Nanobody replacements at the surface of a bacterial sporulation protein

The target was a bacterial sporulation protein, or possibly one domain of it, and the binder was a nanobody of 118 residues.

Target sequence: MNNCFTQTVSEICGLEATTLITGYKYSVYNGHAVVVEGHKGIAVYNDCNVCFSLKKGKLAVKGSSLSVRCLEKDFAVIVGNIASVAVDNG

Starting nanobody: QVKLEESGGGLVQAGGSLRLSCAASGRTSSISNMGWFRQTPGKERELVAAIFLSDGSPHYADSVKGRFTISRDNAKSTVYLQMNSLKPEDTAVYYCAAMEKYGPFDYWGPGTQVTVSS

Predicted structure:
Amino acid sequence: MNNCFTQTVSEICGLEATTLITGYKYSVYNGHAVVVEGHKGIAVYNDCNVCFSLKKGKLAVKGSSLSVRCLEKDFAVIVGNIASVAVDNG
Amino acid sequence: QVKLEESGGGLVQAGGSLRLSCAASGRTSSISNMGWFRQTPGKERELVAAIFLSDGSPHYADSVKGRFTISRDNAKSTVYLQMNSLKPEDTAVYYCAAMEKYGPFDYWGPGTQVTVSS
Repeated sequence: MNNCFTQTVSEICGLEATTLITGYKYSVYNGHAVVVEGHKGIAVYNDCNVCFSLKKGKLAVKGSSLSVRCLEKDFAVIVGNIASVAVDNG
Repeated sequence: QVKLEESGGGLVQAGGSLRLSCAASGRTSSISNMGWFRQTPGKERELVAAIFLSDGSPHYADSVKGRFTISRDNAKSTVYLQMNSLKPEDTAVYYCAAMEKYGPFDYWGPGTQVTVSS
């Protein structure tokens, strides 16, 4: 494990740094699932494109056989064959 | 299971308003979100709006933001779609849909036609 990388992320992801840097975050699991936190709602949803609004910009999850399996105010889980996750900062 | 029934569709002039209702019945306690999709001939169904029933948080497609409002009743068994400033492009069959907490949108109503004329 690279302690320099871990230490840098810890310094940036301190309480206020985390707030400033990550108004949203996403995690991709084995090309089959995306967990999104901090979204401002679904803007597009079909079997190849699930797009979320962010405070600034959009987050697009693209692939095939996509479905949203959990959808809450600022949390979501998308499953399917994930081809890409892209952020458009607006 | 869960049964969904829409009402409120019809014909309206451009610039006008309609309010759609969707009542859920059956085993509704596991439903986490309800909402509306629409479909025109030759196209896939697309999300219009959805609401998280626990706290009322809404989701809107970009094409309807600022014009449509989704809401729920206190019993969380009925959702409404207030459609204002309607455009001919909003013409479609509108389907009520519901999802369980860990499932996709698996429950669908029969649909109600909305036609917006110039």

The site consisted of strands and loops, chiefly target residues H39 to C48 and S67 to V77, with S53 and K58 also close by. Residues are numbered sequentially along each chain, not by an antibody scheme. All structures and effects described here came from computation, not from measurement.

At the start, the nanobody's CDR3 loop lay along target R69 to L71 and reached target Y45 through F105. CDR2 met target G41, I42 and L71 to K73, while N33 in CDR1 hydrogen-bonded to the backbone of target L71. Framework residues F37 and L47 also rested against target Y45. Each mutant was made from, and compared with, the best design so far, called the working design. Replacements always refer to the nanobody.

1. In the D55S, S57R, P104Y mutant, predicted recognition of the target was far poorer than in the starting design. In CDR2, D55 had grazed target K73 and S57 had rested against it, while P104 in CDR3 had lain against target R69. The mutant could not be placed reliably, so its contacts were unknown. Removing an acid and adding a base beside a lysine may have been unfavorable, as may the bulk of tyrosine, but the three effects could not be separated.

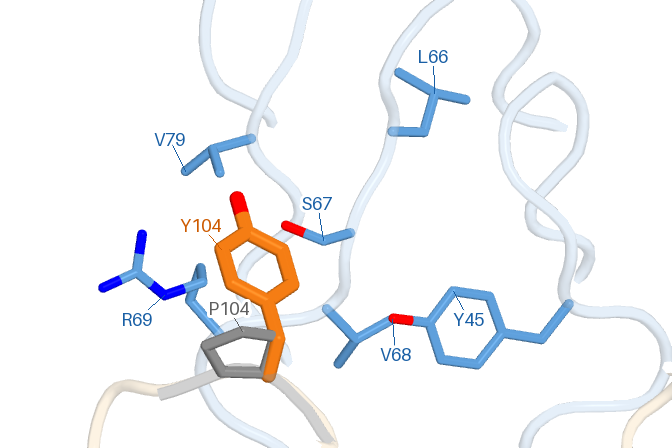
P104Y laid onto the earlier design's pose near target Y45, S67, V68 and R69, with the old side chain gray, the new one orange and target residues blue. Dashes in these pictures mark polar contacts in a single prediction; the text counts only contacts that most of the models share.

2. With S57Y, Y102F and F105D in place, the binder was predicted to underperform the working design by a wide margin. S57 had contacted target K73, Y102 in CDR3 had only brushed target R69, and F105 had sat against target Y45. No dependable complex emerged. Putting a small charged group where two aromatic rings had met was a plausible cause, although the other replacements may have contributed.

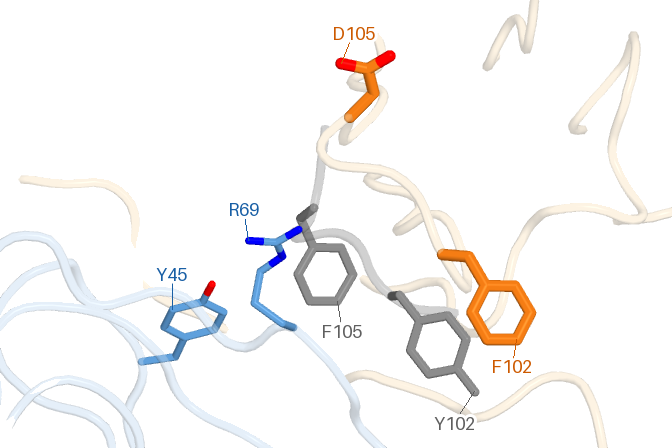
Y102F and F105D laid onto the earlier design's pose, with target Y45 and R69.

3. Relative to the working design, M99D seemed to disfavor formation of the modelled complex. M99 in CDR3 had stretched across target R69, C70 and L71, whereas the mutant's position on the target was uncertain. An aspartate might look like a good partner for the arginine, but its short, charged side chain probably could not replace methionine's nonpolar contact.

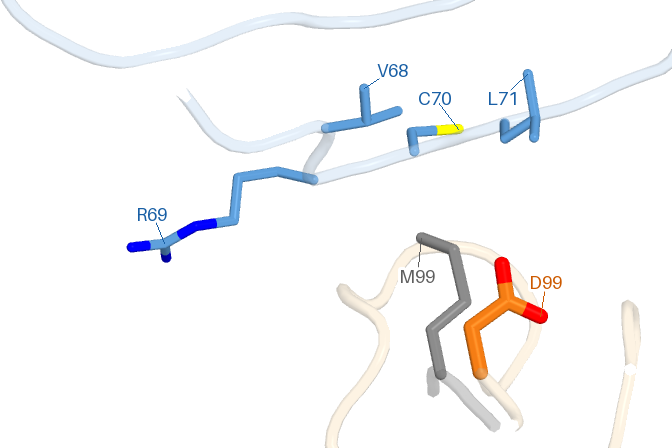
M99D beside target V68, R69, C70 and L71.

4. With S57W, the predicted affinity of the binder for the target rose. Serine at this CDR2 position had reached only target K73, while tryptophan lay against both target K40 and K73. A broad indole ring suits the hydrocarbon stems of lysines, and the added contact probably explained the gain. This mutant became the working design.

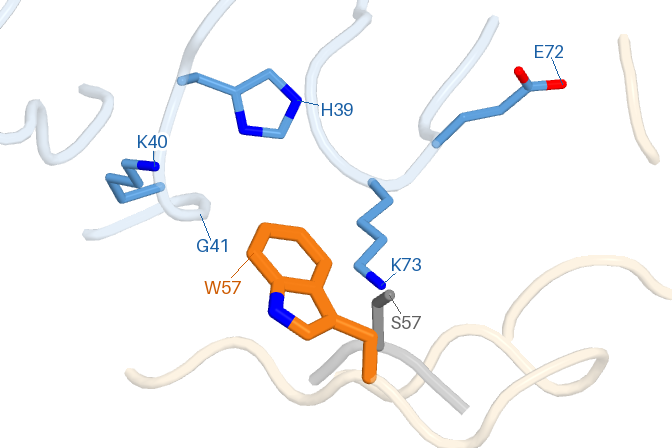
S57W with target H39, K40, G41, E72 and K73.

5. On making P104L, predicted binding went down sharply. The proline had rested on target R69, and the leucine mutant had no well-defined placement. Because leucine is also nonpolar, hydrophobicity alone seemed insufficient here. Proline's compact ring and its restraint of the CDR3 backbone may both have mattered.

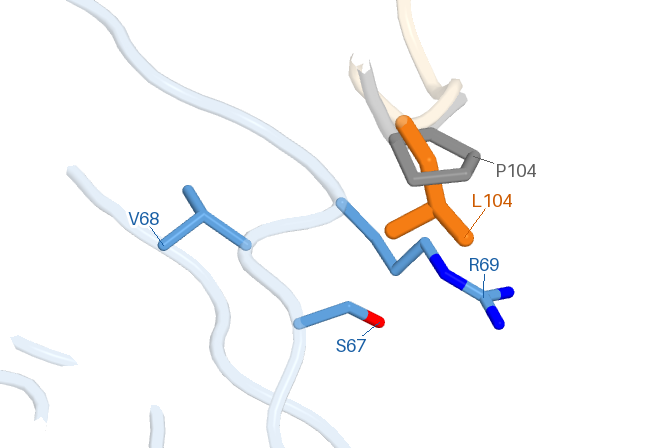
P104L laid onto the earlier design's pose, with target S67, V68 and R69.

6. In the Y102L, G103E mutant, computed recognition was much poorer than in the working design. Y102 had made only glancing contact with target R69 and C70, but G103 had formed a backbone-to-backbone hydrogen bond with target R69. No trustworthy arrangement was found for the mutant. A glutamate might have crowded this close approach, or the loop might have needed a ring at 102; neither replacement was tested alone.

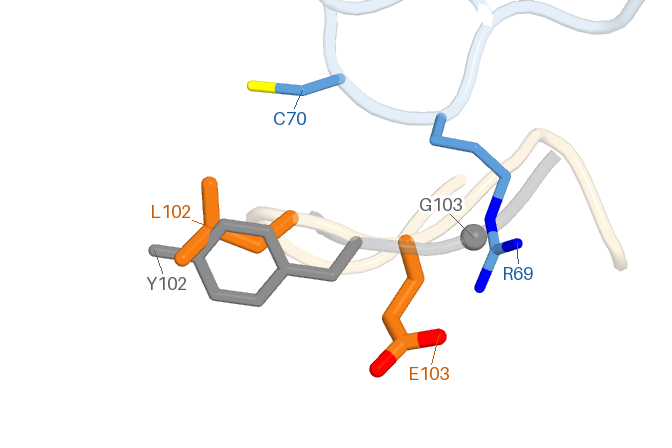
Y102L and G103E with target R69 and C70.

7. With F52M and F105L in place, the binder was expected to fall far short of the working design. F52 in CDR2 had leaned on target E72, and F105 on target Y45. Both replacements kept a nonpolar side chain but gave up a flat ring, and the mutant did not settle convincingly on the target. Shape may therefore have mattered at one or both positions.

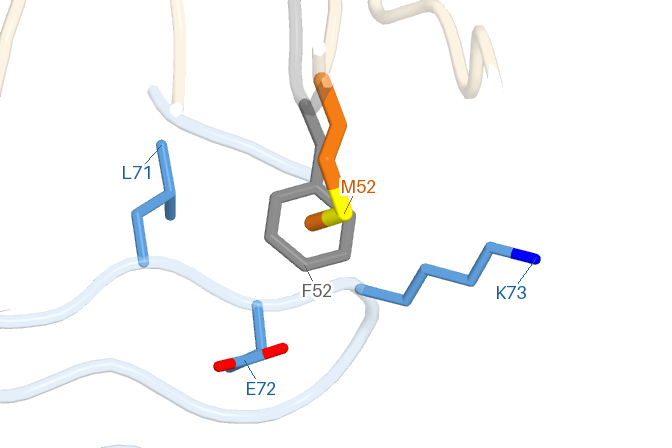
F52M near target L71, E72 and K73.

8. Relative to the working design, W57R, M99L and P104H together seemed to strongly disfavor the predicted complex. W57 had contacted target K40 and K73, M99 target C70 and L71, and P104 target R69. The new contacts could not be read with confidence. Arginine brought a positive charge toward two lysines and histidine displaced the proline, giving at least two possible reasons for the loss.

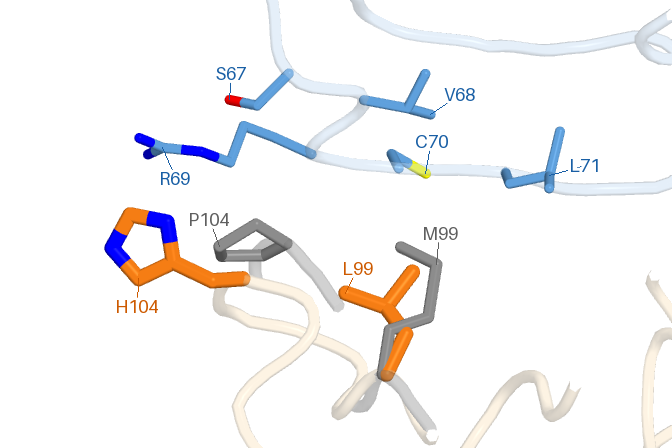
M99L and P104H laid onto the earlier design's pose, with target S67 through L71.

9. With F105I, predicted affinity fell steeply. The contact between F105 and target Y45 gave way to a complex too uncertain to interpret. This single replacement isolated position 105, and suggested that a branched aliphatic side chain could not stand in for the phenyl ring against that tyrosine. It could also account for the losses in mutants 2 and 7, which both lacked F105.

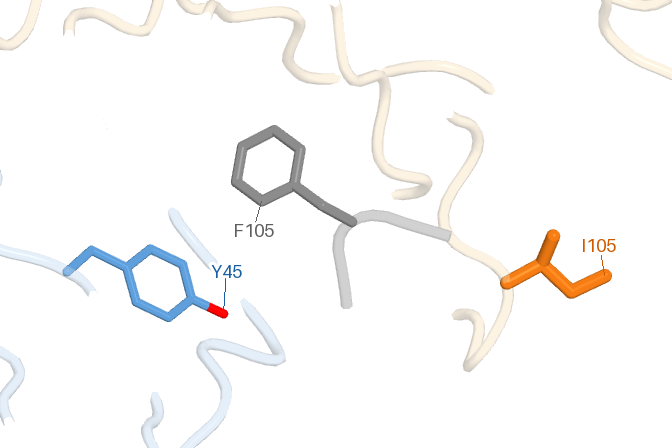
F105I laid onto the earlier design's pose beside target Y45.

10. On introducing H59N and Y102W, predicted binding went up. In CDR2, N59 kept the histidine's hydrogen bond to the backbone of target I42 and its contact with target G41, while trading contact with target L71 for I42. Where Y102 had hardly reached the target, W102 lay against target C70 and F75 and formed a backbone hydrogen bond with target R69. W57 also gained target L71 and E72, and M99 lost target L71. The larger ring on a nonpolar patch offered an attractive explanation, but the credit belonged to the pair. Both were carried into the working design.

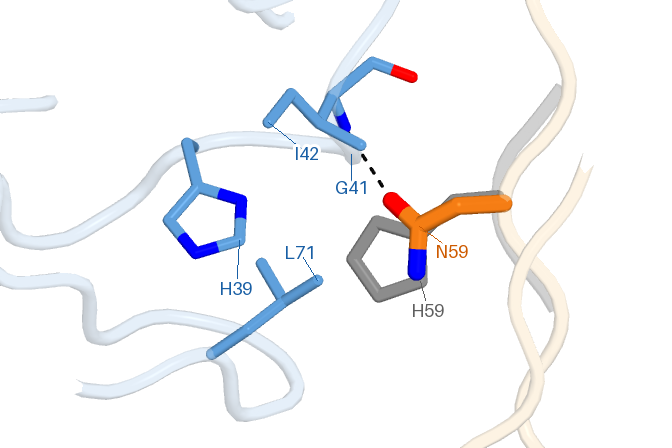
H59N with target H39, G41, I42 and L71.

11. In the W57R, N59H, P104Y mutant, modelled recognition was far weaker than in the working design. W57 by now spanned target H39, G41, L71, E72 and K73, N59 held the backbone of target I42, and P104 still met target R69. The mutant had no credible placement. Histidine at 59 had been compatible with a complex before, so suspicion fell more on the loss of the tryptophan and the proline.

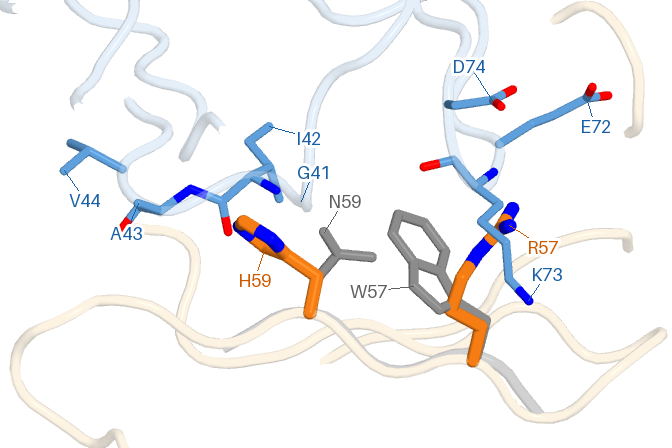
W57R and N59H laid onto the earlier design's pose, with target G41 to V44 and E72 to D74.

12. With F52L and P104A in place, the binder roughly matched the working design in the predictions. L52 gave up the phenylalanine's contact with target E72 and only skimmed target L71 and K73, while A104 made light contact with target S67, V68 and R69. W57 lost target L71, but D55 gained a salt bridge with target K73, which may have offset the looser fit. Neither replacement was kept from this mutant.

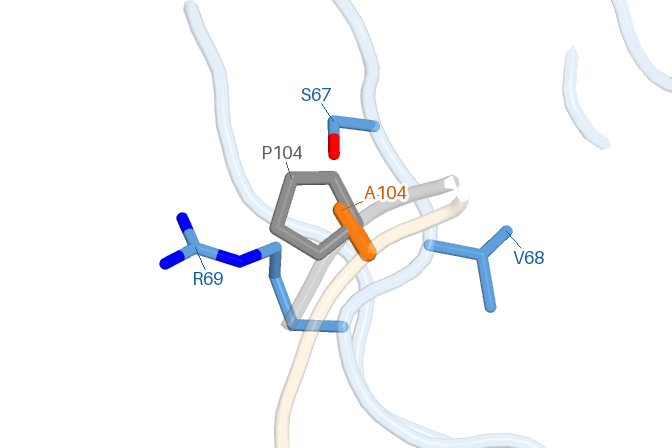
P104A with target S67, V68 and R69.

13. Relative to the working design, D55W, W57D and W102Y seemed to greatly disfavor the computed complex. Position 55 had no lasting target contact with either side chain. D57 retained only target K73 from the tryptophan's broad footprint, and Y102 merely grazed target R69, losing the backbone bond and the contacts with target C70 and F75. The salt bridge from K101 in CDR3 to target E72 also disappeared. Removing both interface tryptophans was the likely cause, and a new one at 55 did not make up for them.

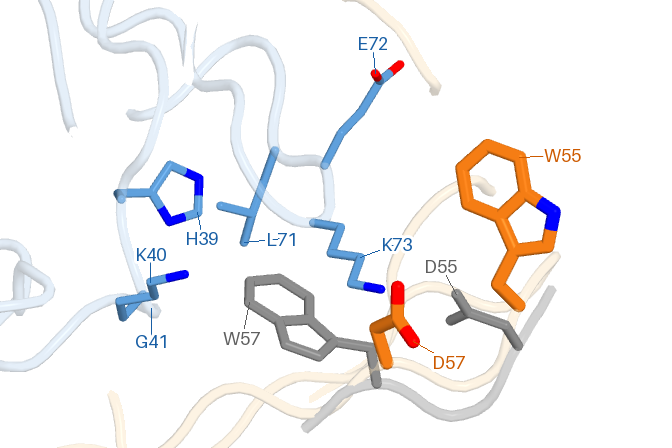
W57D and D55W with target H39 to G41 and L71 to K73.

14. With P104A alone, predicted affinity fell. Alanine only brushed target V68 and R69, where proline had sat firmly against the arginine. D55 again paired with target K73, but W57 lost target L71 and K101 lost its salt bridge with target E72. This supported a role for proline in holding the loop in position. Comparison with mutant 12 also suggested that F52L had compensated for the alanine.

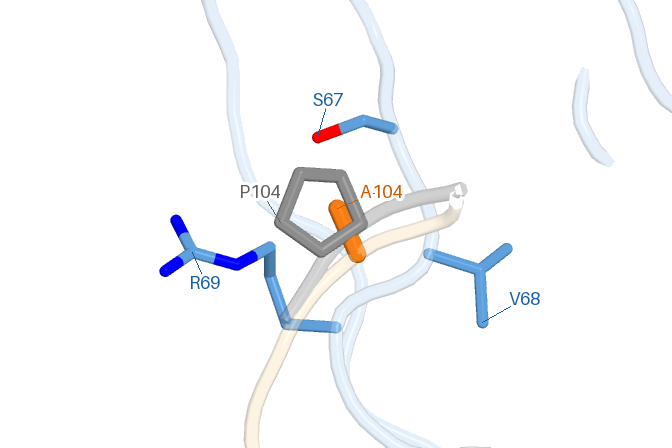
P104A near target S67, V68 and R69.

15. On making M99K, predicted binding went down. Methionine had rested on target R69 and C70, whereas lysine made only marginal contacts from target V68 to L71. N33 lost its hydrogen bond to the backbone of target L71, and W57 lost target H39 and G41. These losses apparently outweighed new contacts from F52 to target L71 and K73, and a salt bridge from D55 to target K73.

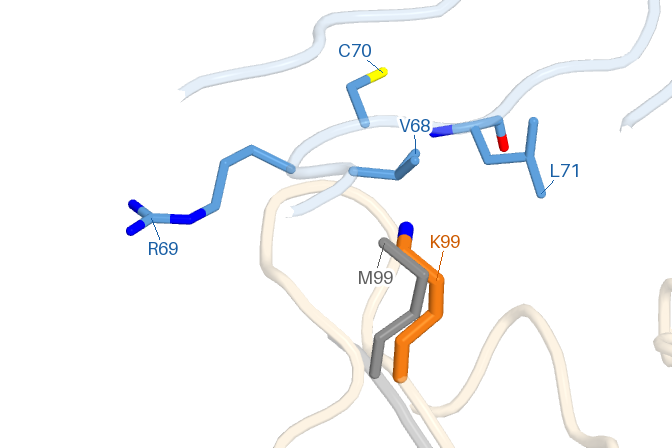
M99K with target V68, R69, C70 and L71.

16. In the F52L, M99K, G103S mutant, predicted recognition was improved over the working design. L52 kept the contact with target E72, and this time K99 lay against target R69 and hydrogen-bonded to its backbone. S103 lost the glycine's backbone bond to target R69 and only skimmed target V68 and R69, while W102 extended its contacts to target V77. Since M99K alone had been unfavorable, one or both companions probably allowed the lysine to sit differently. All three entered the working design.

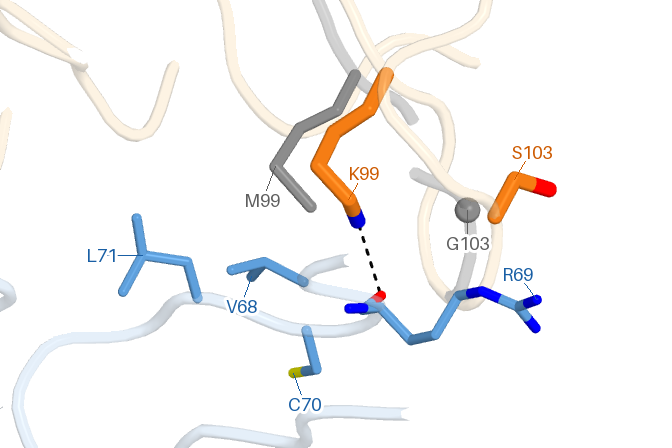
M99K and G103S with target V68, R69, C70 and L71.

17. With N59K and F105W in place, the binder was predicted to underperform the working design severely. N59 had contacted target G41 and I42 and bonded to the latter's backbone, while F105 had rested on target Y45. No reliable complex was obtained. Lysine may have been too long to keep that bond, or tryptophan too large for the space beside the tyrosine, and the pair left this unresolved.

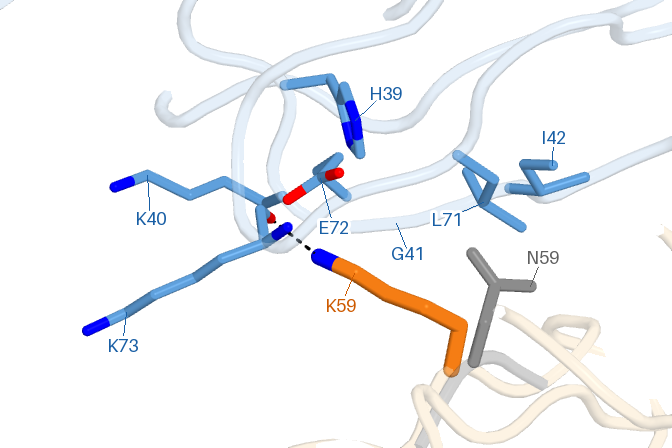
N59K with target H39 to I42 and L71 to K73.

The best design overall was mutant 16, carrying F52L, S57W, H59N, M99K, Y102W and G103S. Its interface was modelled with confidence, and it was predicted to bind far better than the starting nanobody.

Final nanobody: QVKLEESGGGLVQAGGSLRLSCAASGRTSSISNMGWFRQTPGKERELVAAILLSDGWPNYADSVKGRFTISRDNAKSTVYLQMNSLKPEDTAVYYCAAKEKWSPFDYWGPGTQVTVSS

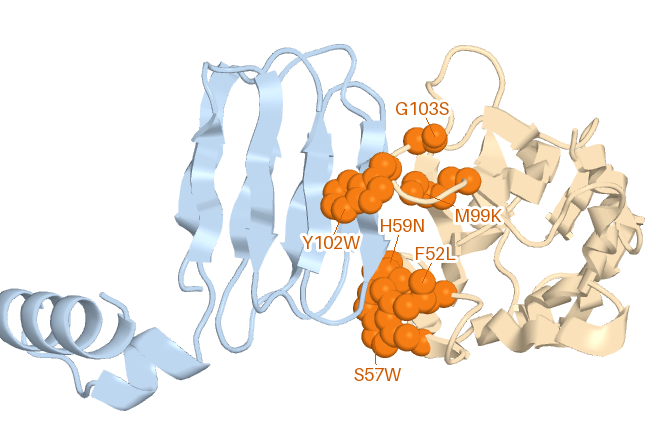
The whole final complex, with the target pale blue, the binder pale orange and side chains that differ from the start as orange spheres.

For this target, the predictions favored broad rings on two patches. Binder W57 covered target H39, G41 and L71 to K73, and binder W102 covered target C70, F75 and V77, although only the first was shown to help on its own. They also favored keeping phenylalanine at binder 105 against target Y45, alongside framework F37 and L47, and proline at binder 104 against target R69.

Polar contacts completed the modelled interface. Binder N33, N59 and K99 bonded to the backbones of target L71, I42 and R69, respectively, while binder K101 and D62 formed salt bridges with target E72 and K58. Lysine at 99 was favored only in company with L52 and S103, so the three are best carried together. The predictions argued against aspartate at 99, isoleucine at 105, and leucine or a lone alanine replacement at 104. Charged residues at 57 and other substitutes for F105 also looked best avoided, though that evidence came only from combined replacements.